# A nanobody against a four-helix bundle protein from a Flavobacteriales bacterium

Target sequence: MPLHFDNVRKAVHAMLNDVVEQGFKHSLEFPNDSESAHKIIENANTSLTDIINFARKDNLMHNADVKQEAFRHTIKQAEKTSLKLLSEIQQMRRHQIMTKHKLKKSDLVTK

Starting nanobody: DVQLQASGGGSVQAGGSLRLSCVASQNVSNIKAVGWYRQVPGSQRERVALIFNSRTSFAGSVEGRFTISRDNAKNSIYLQMNNLKPEDSAVYYCRAFKEFFYWGQGTQVTVSS

Modelled complex:
Amino acid sequence: MPLHFDNVRKAVHAMLNDVVEQGFKHSLEFPNDSESAHKIIENANTSLTDIINFARKDNLMHNADVKQEAFRHTIKQAEKTSLKLLSEIQQMRRHQIMTKHKLKKSDLVTK
Amino acid sequence: DVQLQASGGGSVQAGGSLRLSCVASQNVSNIKAVGWYRQVPGSQRERVALIFNSRTSFAGSVEGRFTISRDNAKNSIYLQMNNLKPEDSAVYYCRAFKEFFYWGQGTQVTVSS
Repeated sequence: MPLHFDNVRKAVHAMLNDVVEQGFKHSLEFPNDSESAHKIIENANTSLTDIINFARKDNLMHNADVKQEAFRHTIKQAEKTSLKLLSEIQQMRRHQIMTKHKLKKSDLVTK
Repeated sequence: DVQLQASGGGSVQAGGSLRLSCVASQNVSNIKAVGWYRQVPGSQRERVALIFNSRTSFAGSVEGRFTISRDNAKNSIYLQMNNLKPEDSAVYYCRAFKEFFYWGQGTQVTVSS
């Protein structure tokens, strides 16, 4: 299925939006992680915006087969970047949930 | 694109109050996150206050002294700053997130002791 720049841009924007929303949700749910969550949000904004700008330059290529391969690579790179950042948020979330679970068990035992 | 214009900065003595305003070119109800950041020269911009999905959050250093609000009819967000301290002196920026992040121009706040 042929890719156009607009398809690439929309896909990368959706990936950025997902990371940003998960980062904001984490920051609000776990205020102690707020600074770390916002660093991930800023990394996502910078990285995925740069990827869109590279795709914009790739869109100027004359060879259609070379351009299509460049677009596929860009989507895969954006996916890899977004999944890495989402994984970082999930690791922070797992840590916070485990810490909260330990405190709840401790409260029950101190009876 | 979202255009943002911040205003309301100025000089005030410690203990005083200021109200910052930020007017958006789009309906602020369609914007997923809006907030205020501040920057002291030589440092990174730090988050001061944020509205995301109708929930608000604040940096610990301003908790209880600052409030943030949204007026959808005026396409505006406000930062009410009470009991100001010299360490609150900074350039304040409004910021919005829709598909991208957008910054407003800064407005200087100076709090003298």

The site is a helical surface on which the target's Val20, Phe24, Leu28 and Ile41 offer nonpolar side chains, bordered by polar residues such as His13, Asn17, Glu21, His38 and Glu42. The nanobody meets it with all three CDR loops and framework Arg47. Numbering is sequential along each chain and follows no antibody scheme.

All structures and binding effects here are predictions from computer models, not measurements. Each step edits the incumbent, the best design so far, and is compared with it.

## Step 1: F100Y and F101Y

Both edits add a hydroxyl to a CDR3 ring. Phe100 lies against the target's His13 and Ile52, and Phe101 against its Val20, Phe24, Ile41 and Asn45. The pair is predicted to weaken binding sharply, and no reliable pose emerges. A hydroxyl may be costly in the largely nonpolar surroundings of Phe101, though either edit could be responsible.

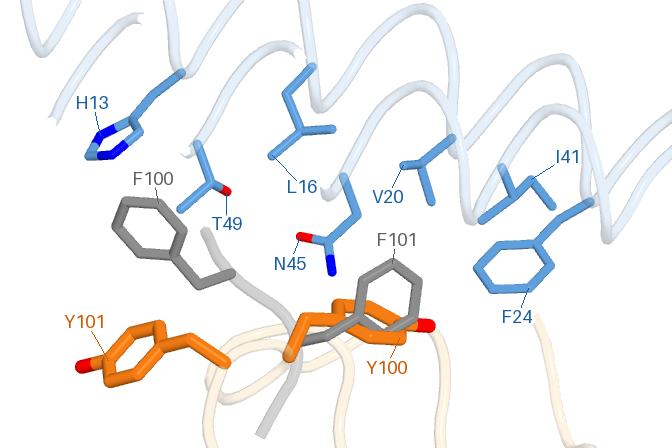
F100Y and F101Y laid onto the incumbent's pose near the target's His13, Val20, Phe24 and Ile41, with old side chains gray, new ones orange and target residues blue. Each close-up shows one of several predicted models, with close polar atoms joined by dashes; the text follows the consensus of the predictions, so the two can differ.

## Step 2: F101L

Leucine replaces the ring that touches the target's Val20, Phe24, Ile41 and Asn45. Predicted affinity is far lower, and the model cannot place the nanobody with confidence. Since leucine is also hydrophobic, the site probably needs the size and flat shape of phenylalanine.

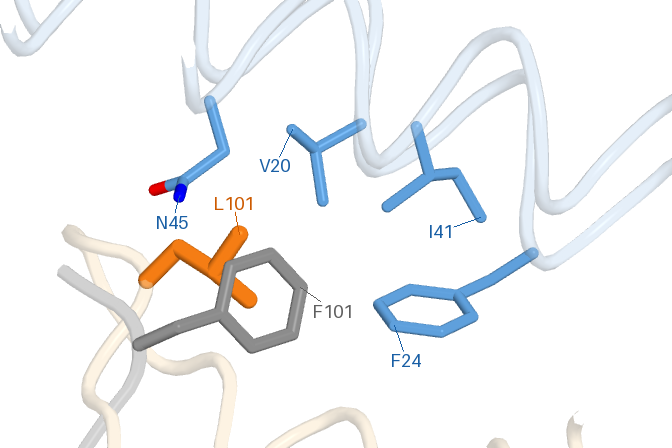
F101L beside the target's Val20, Phe24, Ile41 and Asn45.

## Step 3: F52Y, K98E and F101M

In CDR2, Phe52 rests on the target's Glu21, Phe24, Lys25 and Leu28. Lys98 only grazes the target's Asn17, while Phe101 covers the patch around its Val20. The combination is predicted to be severely damaging, leaving no dependable pose. Losing the Phe101 ring could suffice, so little is learned about the other edits.

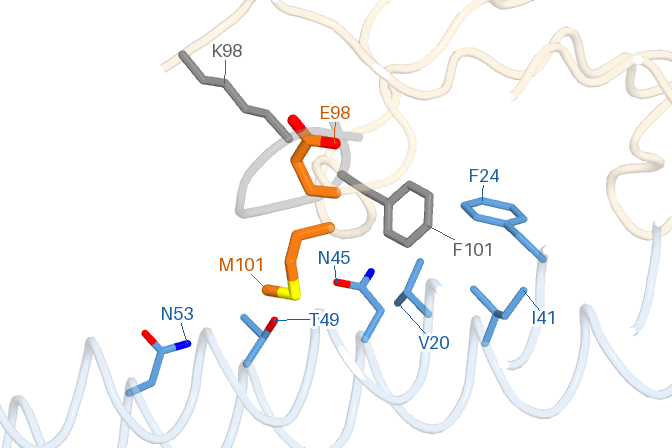
F101M and K98E laid onto the incumbent's pose, with the target's Val20, Phe24, Ile41 and Asn45.

## Step 4: N30T and N53R

Neither Asn30 in CDR1 nor Asn53 in CDR2 touches the target consistently. The edits are predicted to strengthen binding, and the variant becomes the incumbent. Arg53 forms a salt bridge with the target's Glu21, although Phe52 loses contact with its Lys25. Thr30 stays clear of the target, so the new charge pair is the likelier cause.

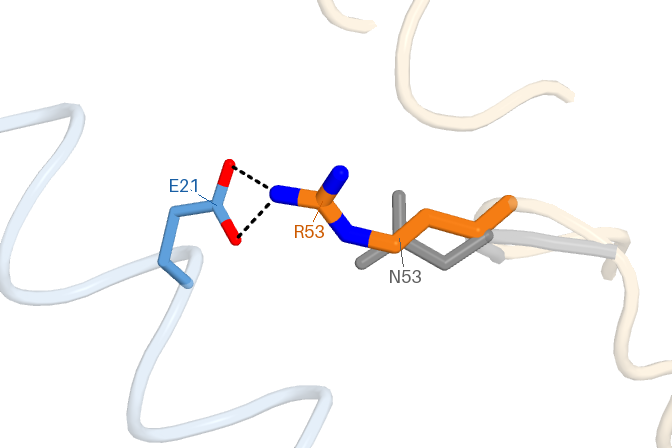
N53R with the target's Glu21.

## Step 5: F97I and E99Y

In the incumbent's CDR3, Phe97 sits against the target's Leu16, Asn17 and Val20, and Glu99 against its His13. Binding is predicted to weaken greatly, with no trustworthy pose. Branched isoleucine may fail to cover the surface that the ring does, but a bulky tyrosine at 99 could also interfere.

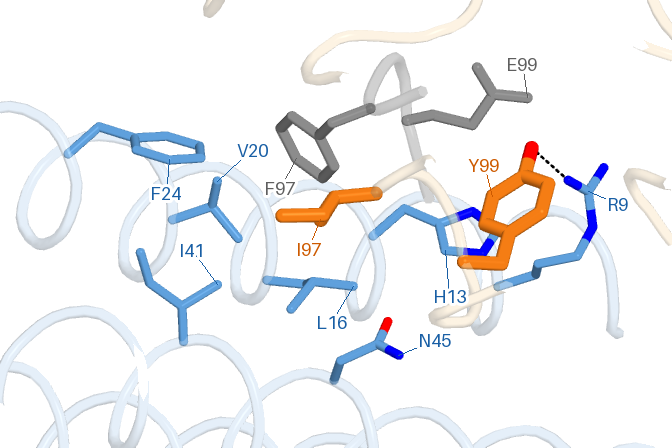
F97I and E99Y with the target's His13, Leu16 and Val20.

## Step 6: T56S, S57H and R95K

Thr56 and Ser57 of CDR2 just brush the target's Leu28, whereas Arg95 of CDR3 forms a salt bridge with its Glu42. These edits are predicted to be highly damaging, and the pose is uncertain. Lysine keeps the charge but lacks arginine's reach and forked hydrogen-bonding group, which may matter. The CDR2 edits remain possible causes.

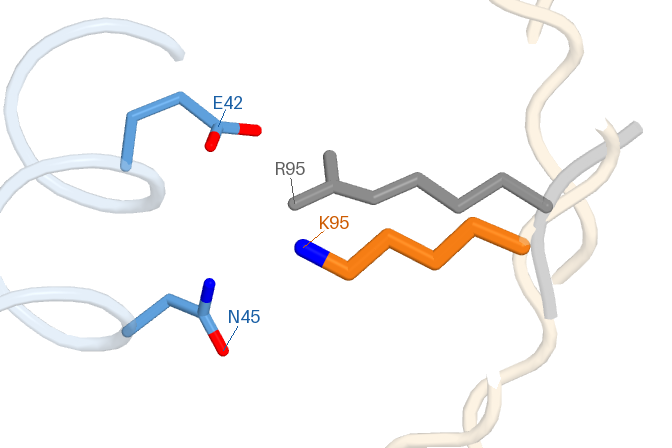
R95K near the target's Glu42 and Asn45.

## Step 7: K32N and R55E

Lys32 in CDR1 hydrogen-bonds to the target's Asn17 and pairs with its Glu21. Arg55 in CDR2 leans on the target's Leu28. The changes are predicted to be tolerated, without displacing the incumbent.

Asn32 makes no lasting contact, while Glu55 still meets Leu28. The pose shifts: the binder's Arg47 leaves the target's His38 for its Ser27 and Pro31, Tyr37 hydrogen-bonds to the target's Glu35, and Phe97 loses Asn17. The gains may offset the losses.

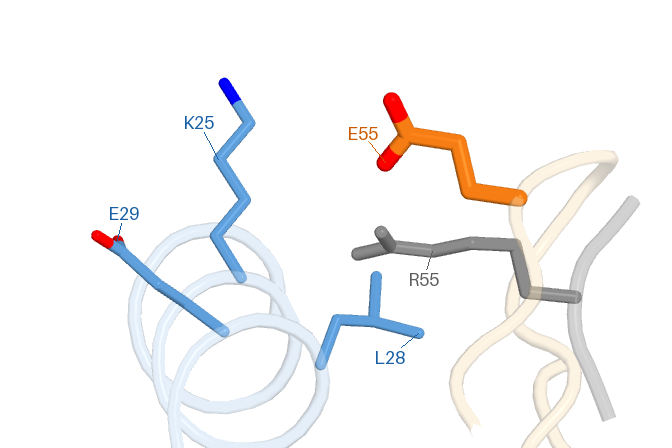
R55E among the target's Lys25, Leu28 and Glu29.

## Step 8: A33V, F97Y and F100Y

Ala33 in CDR1 touches the target's Phe24. Phe97 contacts its Leu16, Asn17 and Val20, and Phe100 its His13, Leu16 and Ile52. Predicted affinity is about unchanged, so the incumbent stays.

Val33 keeps Phe24, Tyr97 adds hydrogen bonds to the side chain and backbone of Asn17, and Tyr100 retains only His13. Elsewhere, Lys32 gains packing on the target's Glu21, Phe101 loses Phe24, and Arg47 loses its hydrogen bond to His38. Tolerance of Tyr100 here points to F101Y as the likelier problem in step 1.

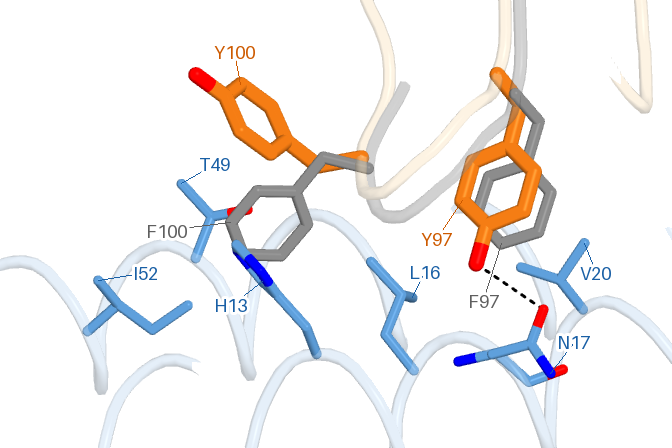
F97Y and F100Y near the target's His13, Leu16, Asn17 and Val20.

## Step 9: L50V, E99N and F101A

Leu50 of CDR2 contacts the target's Phe24, Glu99 its His13, and Phe101 the patch including its Val20 and Ile41. Predicted affinity is much lower, and no convincing pose is found. Shortening both Leu50 and Phe101 probably strips away the packing around the target's Phe24.

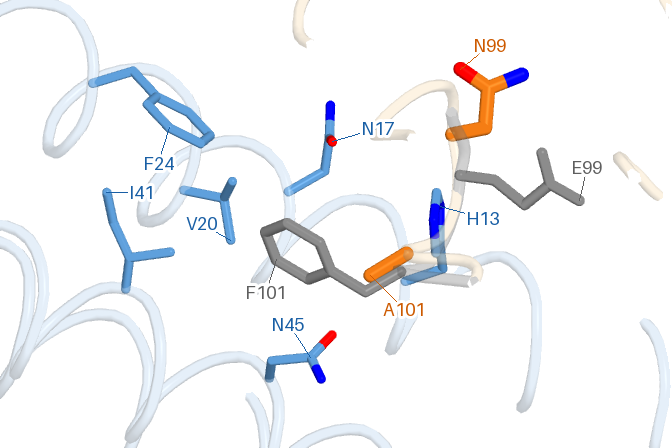
F101A and E99N with the target's His13, Val20, Phe24 and Ile41.

## Step 10: K32L, E99D and F100S

Lys32 makes polar contacts with the target's Asn17 and Glu21. Glu99 and Phe100 both lie on its His13, with the ring also reaching Leu16 and Ile52. The set is predicted to be advantageous and becomes the incumbent.

Leu32 packs against Glu21, Asp99 keeps His13, and Ser100 only skims His13 and Leu16. Phe52 regains the target's Lys25, and Arg55 adds a hydrogen bond to the backbone of its Leu28. The nanobody may seat better overall, with Arg53 still available to pair with Glu21, but no single edit can be credited.

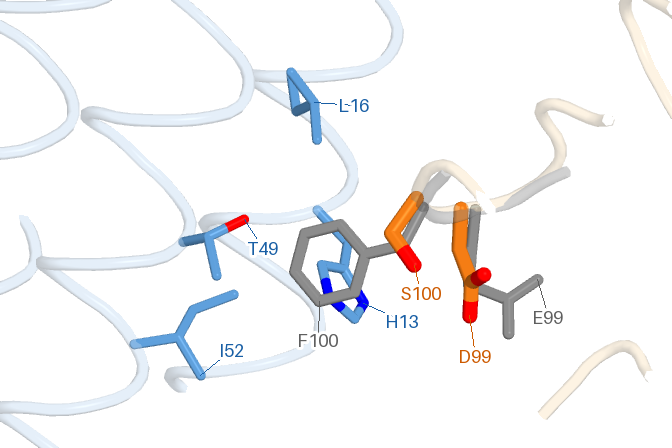
F100S and E99D near the target's His13, Leu16 and Ile52.

## Step 11: R53H and R55Q

Arg53 holds the salt bridge to the target's Glu21, and Arg55 both packs and hydrogen-bonds at its Leu28. Replacing them is predicted to be tolerated, and the incumbent is retained. His53 hardly reaches Glu21, and Gln55 keeps only the packing. Neither polar contact seems essential in this background, which tempers the explanation for step 4.

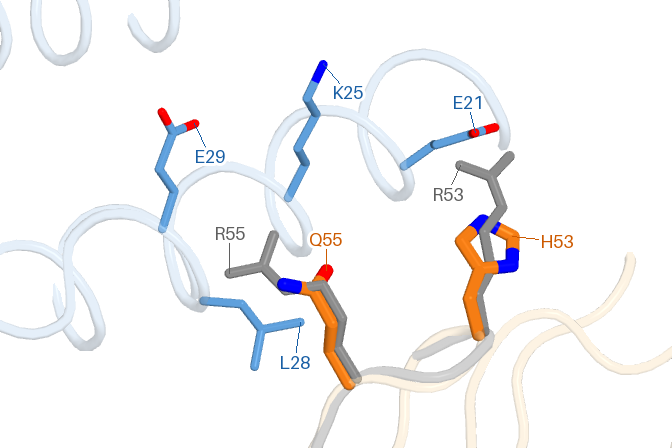
R53H and R55Q with the target's Glu21, Lys25, Leu28 and Glu29.

## Step 12: L32M, S100N and F101Y

Leu32 rests on the target's Glu21, Ser100 lightly touches its His13 and Leu16, and Phe101 meets its Val20, Phe24, Ile41 and Asn45. The edits are predicted to weaken binding drastically, with no reliable pose. Tyr101 is shared with step 1, reinforcing the suspicion that its hydroxyl fits poorly.

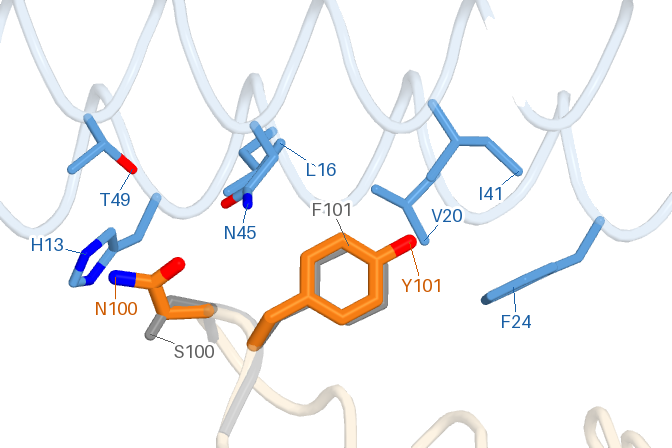
F101Y and S100N laid onto the incumbent's pose near the target's His13, Val20, Phe24 and Ile41.

## Step 13: R55Y, F97Y and F101T

Arg55 engages the target's Leu28, while Phe97 and Phe101 share its Val20. Predicted affinity is far lower, and the placement is unresolved. Tyr97 is accommodated in step 8, so small, polar Thr101 is a stronger suspect, although Tyr55 may contribute.

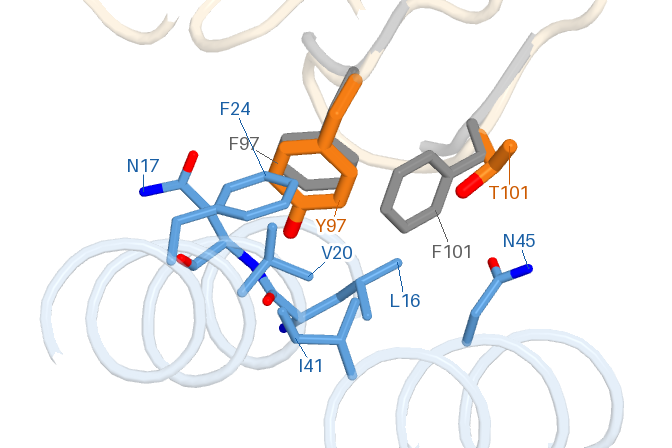
F97Y and F101T laid onto the incumbent's pose, with the target's Asn17, Val20, Phe24 and Ile41.

## Step 14: F97E

Glutamate replaces the ring lying on the target's Leu16, Asn17 and Val20. This edit alone is predicted to be very damaging, and no credible pose remains. It probably both removes hydrophobic packing and forces a charge against nonpolar side chains.

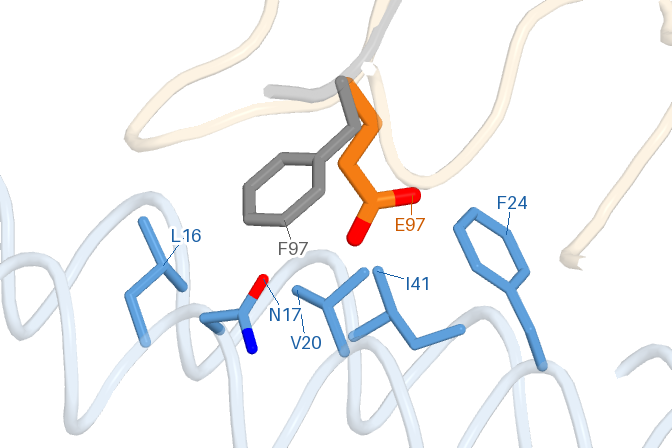
F97E laid onto the incumbent's pose beside the target's Leu16, Asn17 and Val20.

## Step 15: D99E

Asp99, which lies against the target's His13, returns to the starting glutamate. Predicted affinity is higher, and the variant takes over as incumbent. Glu99 makes only glancing contact with the target's His13, Leu16 and Asn17, which does not account for the gain. The result does suggest that the benefit in step 10 comes from K32L, F100S or both.

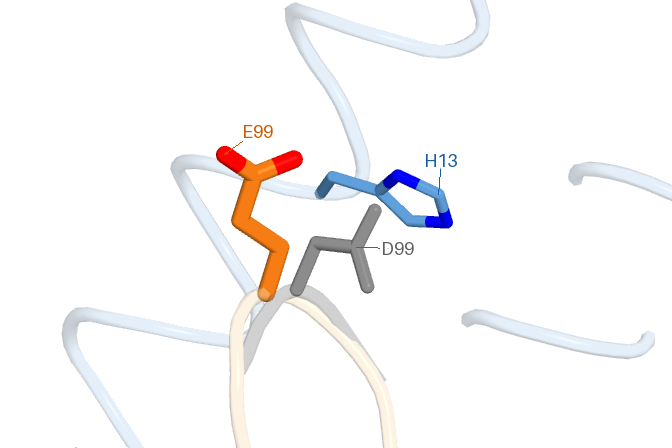
D99E beside the target's His13.

## Step 16: R55K

Arg55 packs against the target's Leu28 and hydrogen-bonds to its backbone. The swap is predicted to weaken binding greatly.

Lys55 keeps only the packing, and the pose moves. Leu32 loses the target's Glu21, Arg47 trades its bonds to the target's Glu35 and His38 for Ser27, and Tyr37 picks up Glu35. Yet Gln55 also lacks the backbone bond, and a similar shift is tolerated in step 7, so the contacts leave the size of this loss unexplained.

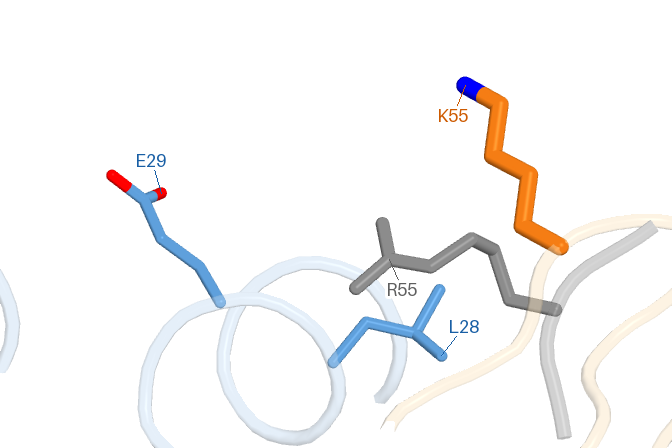
R55K near the target's Leu28 and Glu29.

## Step 17: V28I, V34M and F58Y

The binder's Val28 and Val34 in CDR1, and Phe58 in CDR2, have no regular contact with the target. Their replacement is predicted to be tolerated, and the incumbent stands. The new side chains also stay off the target, which probably explains the neutrality. Arg53 comes close to the like charge of the target's Lys25, with no evident net cost.

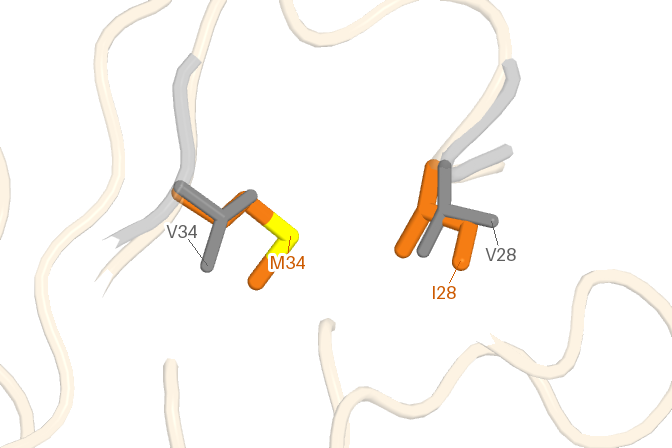
V28I and V34M, with no target residue near enough to be drawn.

## Step 18: T56Q, F97I and F101I

Thr56 grazes the target's Leu28, while Phe97 and Phe101 together cover its Leu16, Val20, Phe24 and Ile41. The combination is predicted to be severely damaging and yields no dependable pose. As steps 2 and 5 suggest, aliphatic side chains seem to be poor substitutes for these rings.

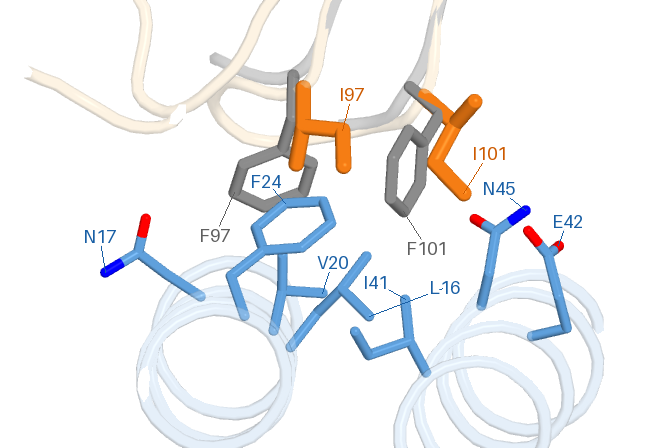
F97I and F101I laid onto the incumbent's pose, with the target's Leu16, Val20, Phe24 and Ile41.

## What this target wants from a binder

The best design is the incumbent from step 15, carrying N30T, K32L, N53R and F100S. Its interface is modelled with confidence, and its predicted affinity is far higher than that of the start.

Final nanobody: DVQLQASGGGSVQAGGSLRLSCVASQNVSTILAVGWYRQVPGSQRERVALIFRSRTSFAGSVEGRFTISRDNAKNSIYLQMNNLKPEDSAVYYCRAFKESFYWGQGTQVTVSS

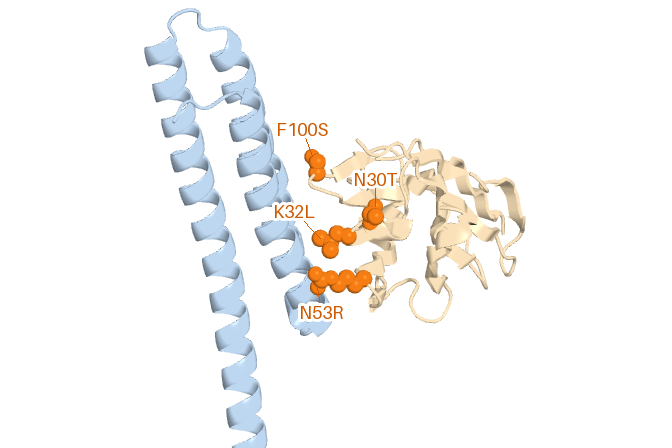
The whole final complex, with the target pale blue, the binder pale orange and side chains that differ from the start as orange spheres.

The predictions favor an aromatic core in CDR3: phenylalanine at 101 against the target's Val20, Phe24, Ile41 and Asn45, and phenylalanine, or possibly tyrosine, at 97 over its Leu16 and Val20. The binder's Ala33, Leu50 and Phe52 complete the packing around the target's Phe24, though none is tested alone.

Around this core, the favored design uses arginines: Arg47 at the target's Ser34, Glu35 and His38, Arg53 at its Glu21, Arg55 at its Leu28, and Arg95 at its Glu42. Those at 53 and 55 appear replaceable in some combinations. Leucine at 32 and serine at 100 are favored together, and glutamate is preferred to aspartate at 99.

The predictions argue against replacing Phe101, placing glutamate or probably isoleucine at 97, and treating lysine as equivalent to arginine at 55 and perhaps at 95.